# Fitting a minibinder to an NAD(P)-binding domain

How does a small helical protein cover a greasy surface that has charges around its edges? That is the problem posed by this site on an NAD(P)-binding domain-containing protein from the Terrabacteria group. Its leucines and aromatic rings offer nonpolar surface to bury, while its arginines and exposed backbone need either water or a polar partner.

Target sequence: MDVVVFGAAGPTGRLICRDALVAGHRVRAVSRRSDPLGLPGSAQLVQVRADAVSGAGVAAAIDGADAVLSVLGSAYQRGEVTVYSAGVRAMVEAMRAGAGGRRLVVVSSGLTYPPPPTNWFADHLLFPFLRGVLGRTLYADMRRMEEYLRACDDIEWTIMRPGRLFDRDEASEYRLDPDHPTQGYTSRVDLAAAMLAELGPAAHVHSAVAPTTNR

Starting binder, 69 residues: PSAESRRLFKELIVIFDEVVDRGGGPNAADWKRINKKFAQIKAAVRKHGDSLVIVEEAQFMIEVLTFRV

Folding the sequences together gives this model.
């Protein structure tokens, strides 16, 4: 397939691009700058500059592609975060305007909405601080992204809600929990694998799913 | 959980709130404060026999300061 990867220079984006090339896809690796991907050169890989927040270059990056995988992210910040909502709007508008497919997989969080009970420290201290203070503006923008997508019946969207992200070398026999991560950790390798698996059979169109690493 | 572990975790949250409020990410002095508080949390958990989940939660919060997808 022709696959567009937004956030391709980030930790998860590099893994998606690597794994997509191994699976035989053609990859359009999108970043705001031409940052190195740390990948061997390939005739199936092209780097594309686009700015998802402004929308500049997004239509050209997406036109004719079969699917879009987005791992755009922001740091936690006090100021307003818009990368999630503005980015997804630009991608959807480009898909609607273009000649390609309408398969879209995006990354949200297990904390975008209130999580189910976990443990005393998480429930009373950590998650209220993350959702209400440190990540308030970030999770608000993720909610805007998800609300926007749920109104887009013509887009074959899937929302990934990973747990606590960490790095490991190898993929696990991860599970996909419906709606929320139940035991809270997602390796970036497993997130990349779960997102790519959505391009195959048994896709979770119009659903939120939570990839959970088998630790 | 023990009262000491709850207090120390709240103090770690206060440090994080100050770092975020100032902007620019944690500086060298901030990292010294964070690492000292984390060591205190680990010691209190061991002393009181609290769940190691507390240490995992504190570690995750520390990683969030410099983390991106």
């Amino acid at each position: 397939m022709d696959v567009v990867v937004f956030g391709a220079a980030g930790p998860t984006g590099r893994l998606i691009c690597r794994d997509a090339l191994v699976a035989g896809h053609r990859v359009r690796a999108v970043s705001r700058r031409s940052d190195p991907l740390g990948l061997p050169g390939s005739a199936q890989l092209v780097q594309v500059r686009a700015d998802a927040v402004s929308g500049a270059g997004v239509a050209a990056a997406i036109d004719g592609a079969d699917a879009v995988l987005s791992v755009l992210g922001s740091a936690y910040q006090r100021g307003e975060v818009t990368v999630y909502s503005a980015g997804v709007r630009a991608m959807v508008e480009a898909m609607r305007a273009g000649a390609g497919g309408r398969r879209l997989v995006v990354v949200s969080s297990g904390l975008t909405y209130p999580p189910p009970p976990t443990n005393w420290f998480a429930d009373h201290l950590l998650f209220p601080f993350l959702r209400g203070v440190l990540g308030r503006t970030l999770y608000a923008d993720m909610r805007r992204m998800e609300e926007y997508l749920r109104a887009c019946d013509d887009i074959e969207w899937t929302i990934m809600r990973p747990g606590r992200l960490f790095d490991r070398d190898e993929a696990s026999e991860y599970r996909l929990d419906p709606d929320h991560p139940t035991q809270g950790y997602t390796s970036r390798v497993d997130l990349a694998a779960a997102m790519l698996a959505e391009l195959g059979p048994a896709a979770h169109v119009h659903s939120a799913v939570a990839p959970t690493t088998n630790r | 959980p023990s009262a000491e572990s709850r207090r120390l975790f709240k103090e770690l949250i206060v440090i994080f709130d100050e770092v975020v409020d100032r902007g620019g990410g944690p500086n060298a002095a901030d990292w010294k404060r964070i690492n000292k508080k984390f060591a205190q949390i680990k010691a209190a958990v061991r002393k009181h026999g609290d769940s190691l989940v507390i240490v995992e939660e504190a570690q995750f919060m520390i990683e969030v300061l410099t983390f991106r997808v």

All structures and outcomes here are computed predictions, and none has been tested in the lab.

In the starting model, binder helices 1 and 3 lie against a hydrophobic patch formed by target W120, F121, L125, L126 and F129. Acidic binder residues pair with target R78 and R164, and the binder's tail reaches target T12 and R188. Each candidate is made from the template, meaning the best design so far, and ranked against it.

## F60I

What happens when isoleucine replaces a phenylalanine on binder helix 3?

Prediction: F60I scores below the template and is set aside. The F60 ring rests against target L126 and R164, whereas the mutant cannot be placed on the target with confidence. A flat ring may cover this surface better than a short, branched side chain, though there are no reliable new contacts to confirm it.

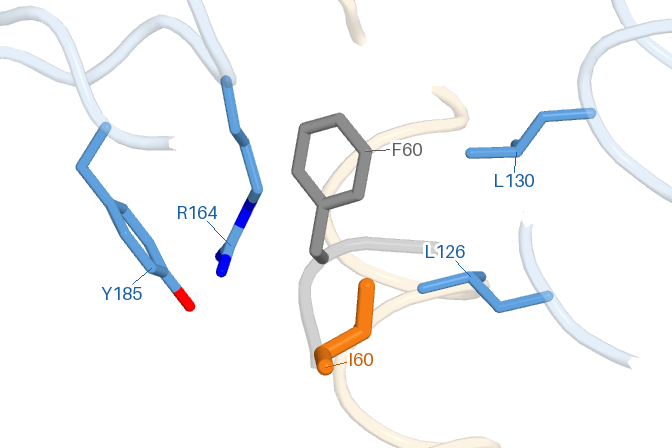
F60I, with the old side chain in gray, the new one in orange, and target L126, L130, R164 and Y185 in blue. Here and below, any dashes link polar atoms that lie close in one sampled model; a bond that most other predictions lack is treated as absent in the text.

## E56D

Does it matter if an acidic side chain on helix 3 is one carbon shorter?

Prediction: E56D is expected to be harmless, scoring about level with the template, which keeps E56. Either acid only grazes target Y185, so there seems to be little to lose. Binder V64 picks up a contact with target L130, to no evident benefit.

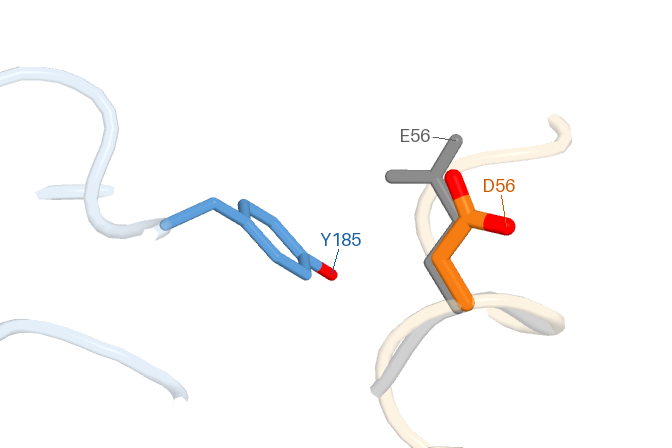
E56D beside target Y185.

## E57S and V69L

What comes of pairing a serine on helix 3 with a leucine at the tip of the tail?

Prediction: The calculation favors E57S with V69L, and both enter the template. S57 gives up glutamate's hydrogen bond to target N119 and its salt bridge to R164, sitting instead against target F121 as well as L126. L69 keeps valine's contacts with target T12 and V71, reaches V107, and adds backbone hydrogen bonds with T12 and R188.

Elsewhere, binder D21 and E56 gain backbone hydrogen bonds with target R78 and R164, respectively, while binder P1 and K10 leave the hydrophobic patch. With so much moving at once, neither mutation can take the credit alone.

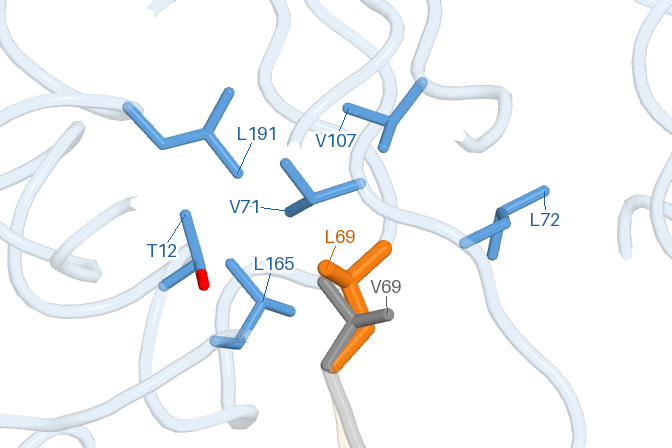
V69L among target T12, V71, L72, V107, L165 and L191.

## E56A

Can alanine, a good helix former, stand in for the glutamate at binder position 56?

Prediction: E56A is predicted to destabilize the complex, so glutamate stays. Both residues make the same backbone hydrogen bond with target R164, which leaves the drop unexplained by the contacts.

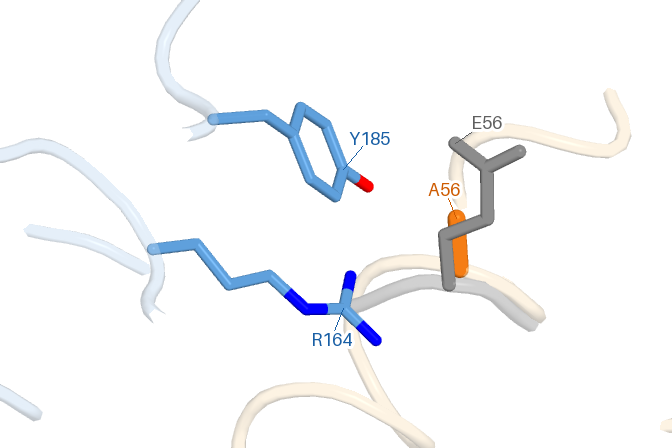
E56A near target R164 and Y185.

## E56W

How does tryptophan fare at the same position?

Prediction: E56W scores far below the template and is dropped. Where glutamate had a backbone hydrogen bond with target R164, this candidate has no dependable binding arrangement. The fused rings may be hard to accommodate, but that is only an inference.

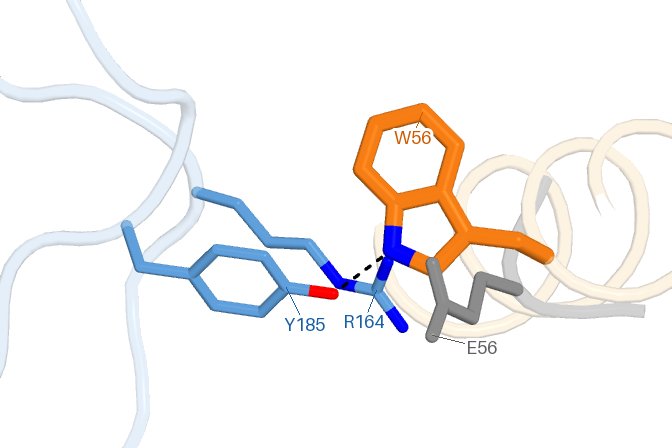
E56W with target R164 and Y185.

## R6I

What if an arginine near the start of helix 1 becomes isoleucine?

Prediction: R6I is expected to be helpful and joins the template. Both side chains lean on target W120, and the only other change is that binder V20 loses touch with target R78. A compact hydrocarbon may suit this greasy edge better than a flexible, charged chain, although the contacts alone do not settle it.

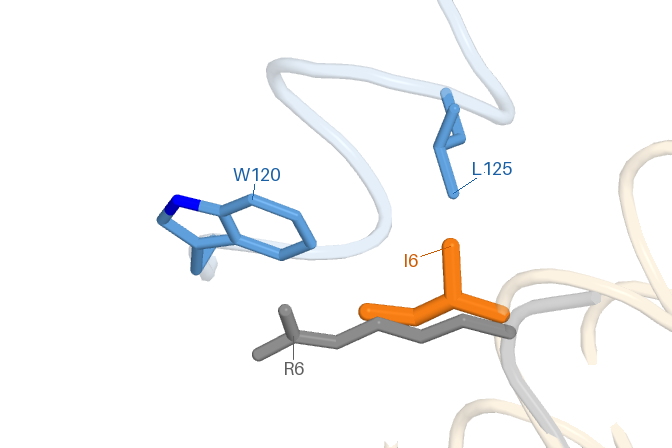
R6I next to target W120 and L125.

## S57N and F60Y

What is the effect of placing an amide and a phenol on helix 3?

Prediction: S57N with F60Y is disfavored by the calculation, and neither is kept. N57 restores a hydrogen bond to target N119 but loses serine's contact with F121. Y60 holds on to target L130 and R164 and adds L126, while helix 1 also gains nonpolar contacts.

More contacts evidently need not mean a better design. Pulling polar groups out of water may cost more than it returns here, but the two mutations cannot be judged separately.

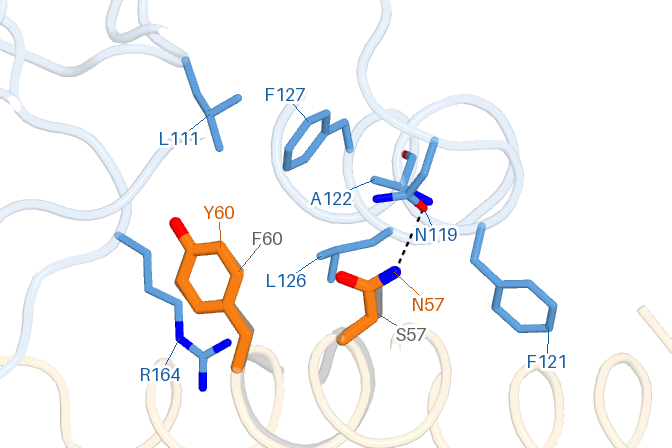
S57N and F60Y amid target residues including N119, F121, L126 and R164.

## V64E

How does the interface respond to glutamate in place of a valine late in helix 3?

Prediction: V64E is predicted to be harmful, so valine remains. V64 nestles against target Y76 and L134. Glutamate still touches Y76 and hydrogen bonds to it, but lets go of L134. Binder F16 also loses target L134, and binder E56 loses its backbone bond with target R164. The new hydrogen bond probably cannot pay for putting a charge among nonpolar neighbors.

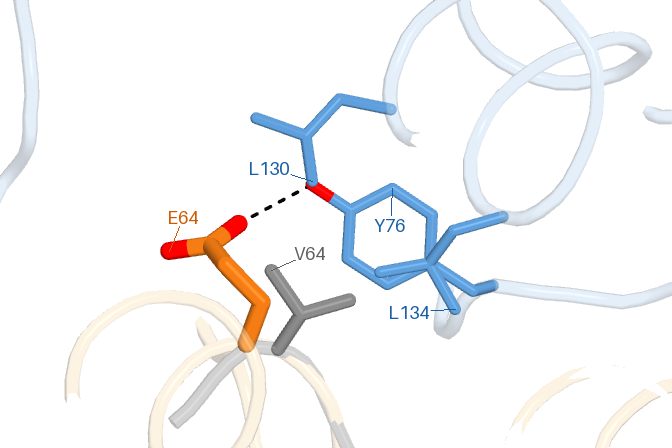
V64E facing target Y76, L130 and L134.

## I13R

What does arginine do in place of an isoleucine in the middle of helix 1?

Prediction: I13R scores above the template and is carried forward. Like isoleucine, arginine lies against target F129, but it also hydrogen bonds to the backbone of target L125. Nearby, binder I6 and F9 gain contacts with target L125 and L126, and binder D17 adds a backbone hydrogen bond with target R78.

Arginine seems to do two jobs here: its hydrocarbon stem can cover a ring while its tip donates a hydrogen bond to a carbonyl oxygen.

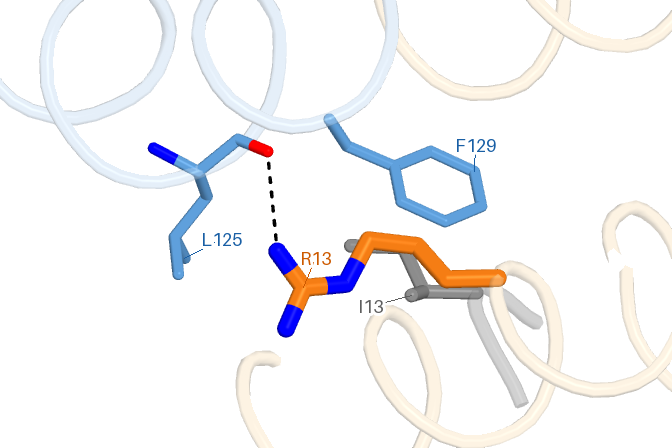
I13R alongside target L125 and F129.

## I54M

Is methionine interchangeable with the isoleucine early in helix 3?

Prediction: The calculation strongly disfavors I54M, and the template keeps I54. Either residue touches target F121, and the only contact lost is the backbone hydrogen bond between binder D17 and target R78. That hardly explains so large a fall. Perhaps the stiffer isoleucine supports the target's ring in a way flexible methionine cannot.

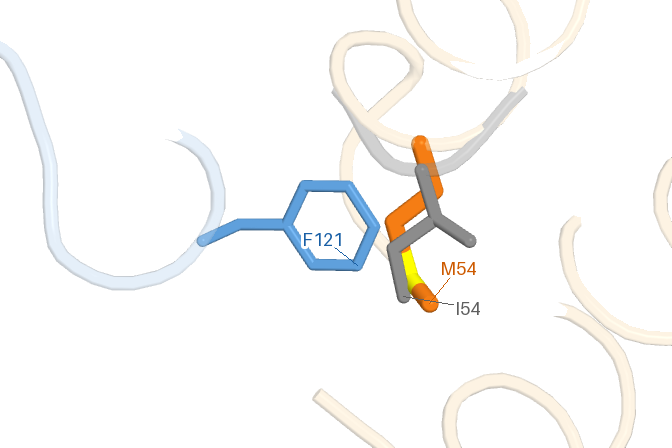
I54M against target F121.

## M61L

What about exchanging the methionine in the middle of helix 3 for leucine?

Prediction: M61L is predicted to stabilize the complex and becomes part of the template. Leucine retains methionine's contacts with target L126 and F129 and adds L130. Its forked end plausibly fills the space between them more fully, with less flexibility to give up on binding.

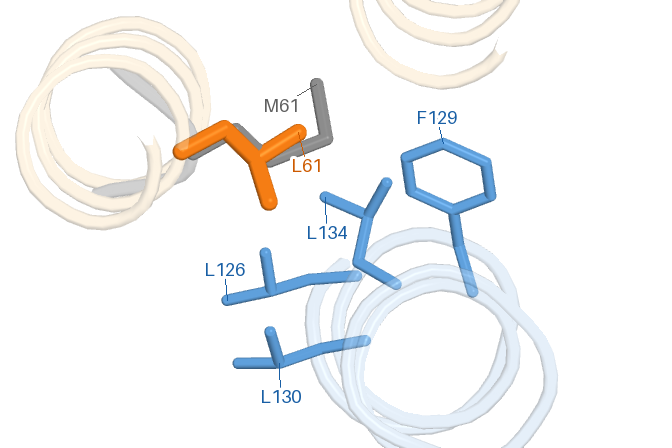
M61L among target L126, F129, L130 and L134.

## F60A and V64I

What happens when one side chain on helix 3 shrinks and another, a turn away, grows?

Prediction: F60A with V64I falls far below the template, and both are discarded. Alanine makes no lasting contact where the ring had covered target L130 and R164. I64 keeps target Y76 and adds L134, but binder V53, F67 and L69 lose interactions with target F121, Y76 and R188, respectively. Given F60I, the missing ring is a reasonable suspect, though this pair does not isolate it.

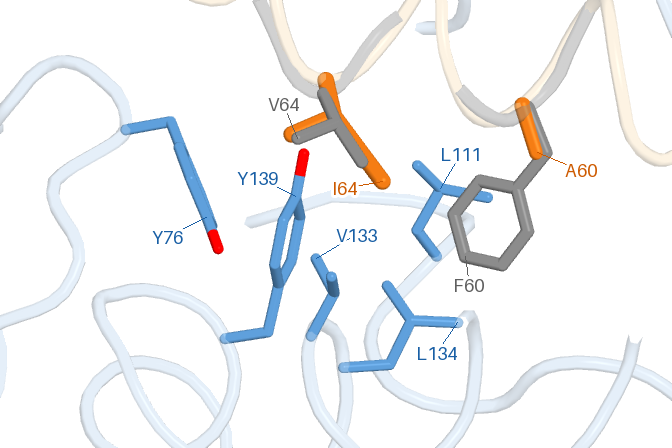
F60A and V64I, with the old binder laid onto the new pose, near target Y76, L111, V133, L134 and Y139.

## F16I and E56Y

How does removing a ring from helix 1 combine with adding one to helix 3?

Prediction: F16I with E56Y is favored by the calculation, giving a new template. I16 keeps phenylalanine's contact with target L134 but not with F129. Y56 makes the same backbone hydrogen bond with target R164 that glutamate did, and binder V64 regains target L134.

These modest shifts do not reveal which mutation helps. The result does suggest that the trouble with tryptophan at position 56 was not simply being aromatic or uncharged.

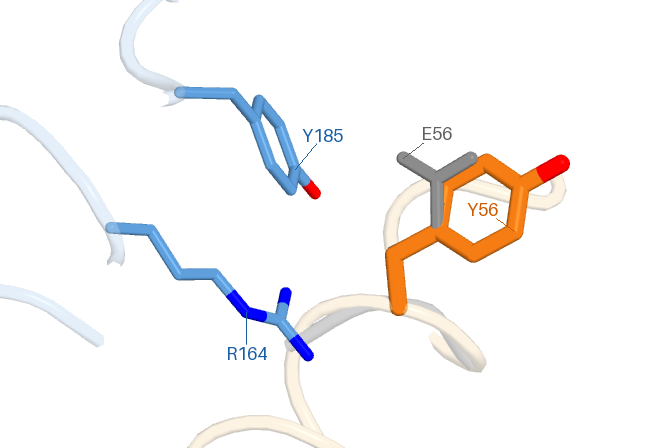
E56Y beside target R164 and Y185.

## L69V

What if the binder's terminal leucine returns to valine?

Prediction: L69V scores about the same as the template, which retains leucine. Valine preserves the hydrogen bonds with target T12 and the contact with V71, while losing target G73, V107 and the backbone bond with R188. Leucine's extra reach therefore appears dispensable. This hints that E57S mattered in the earlier pair, although the surrounding design has since changed.

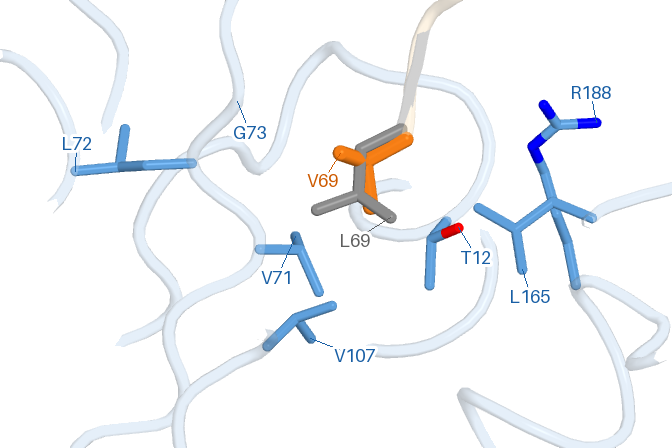
L69V amid target residues including T12, V71, G73, V107 and R188.

## D21E

Does lengthening an acidic side chain on helix 1 make a difference?

Prediction: D21E comes out essentially neutral and is not adopted. Both acids rest against target R78 and form a salt bridge with it. Arginine's flexibility probably lets it meet either length.

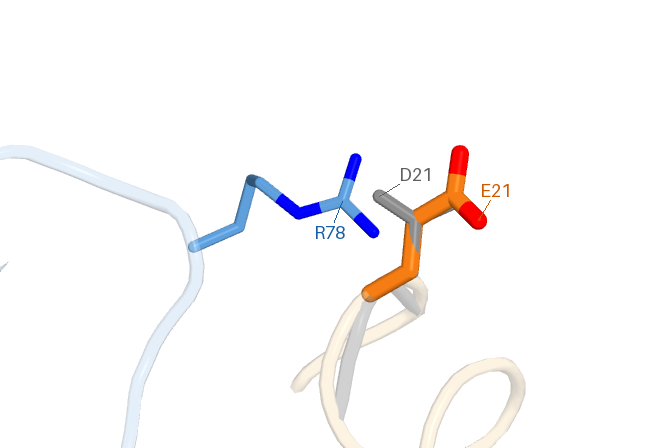
D21E next to target R78.

## R68Q

What follows from swapping the tail's arginine for uncharged glutamine?

Prediction: R68Q is predicted to be harmless but brings no clear gain, so R68 stays. Both residues touch target P11 and make a backbone hydrogen bond with target R188, and neither interaction appears to need a charge on the binder.

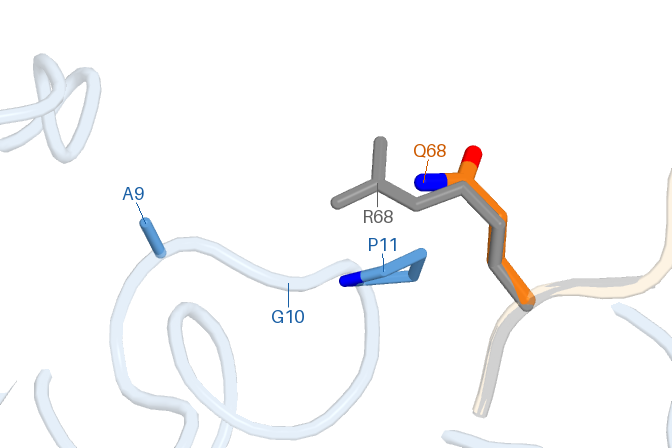
R68Q near target A9, G10 and P11.

## The resulting design

The best-ranked design in the series carries R6I, I13R, F16I, E56Y, E57S, M61L and V69L. It scores far above the start, and its interface is predicted with confidence.

Final sequence: PSAESIRLFKELRVIIDEVVDRGGGPNAADWKRINKKFAQIKAAVRKHGDSLVIVYSAQFLIEVLTFRL

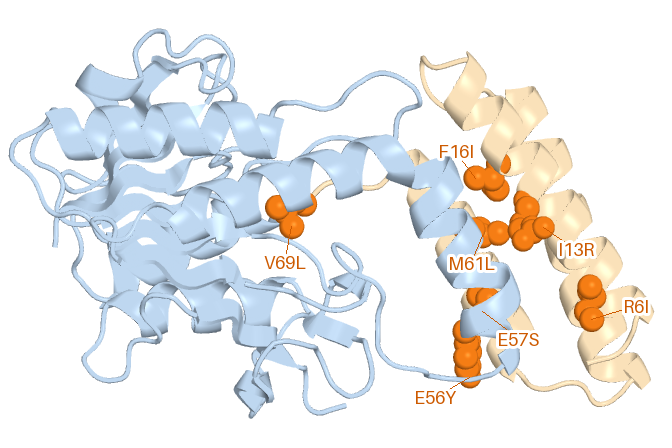
The whole final complex, with the target in pale blue, the binder in pale orange and the side chains that differ from the start as orange spheres.

## What this target wants from a binder

The predictions favor a closely fitted nonpolar core. Binder F9, I54, F60, L61 and V64 cover target F121, L125, L126, F129, L130, L134 and Y76. Shape matters within that core: isoleucine at 54 and leucine at 61 both outrank methionine, and phenylalanine outranks isoleucine at 60. At the edge, position 6 does better with isoleucine than arginine.

Polar groups in the favored design have specific partners. Binder R13 reaches the backbone of target L125, binder D17 and D21 pair with target R78, and binder E63 pairs with target R164. Either acid serves at position 21. The tail meets target T12 and R188 through backbone hydrogen bonds and tolerates glutamine at 68 or valine at 69. Binder I16, Y56 and S57 were favored only as members of pairs.

The calculations argue against glutamate at 64, alanine or tryptophan at 56, methionine at 54, the N57 and Y60 combination, and removing the ring at 60. Across these variants, they favor adding a hydrogen bond where the nonpolar fit around it is preserved.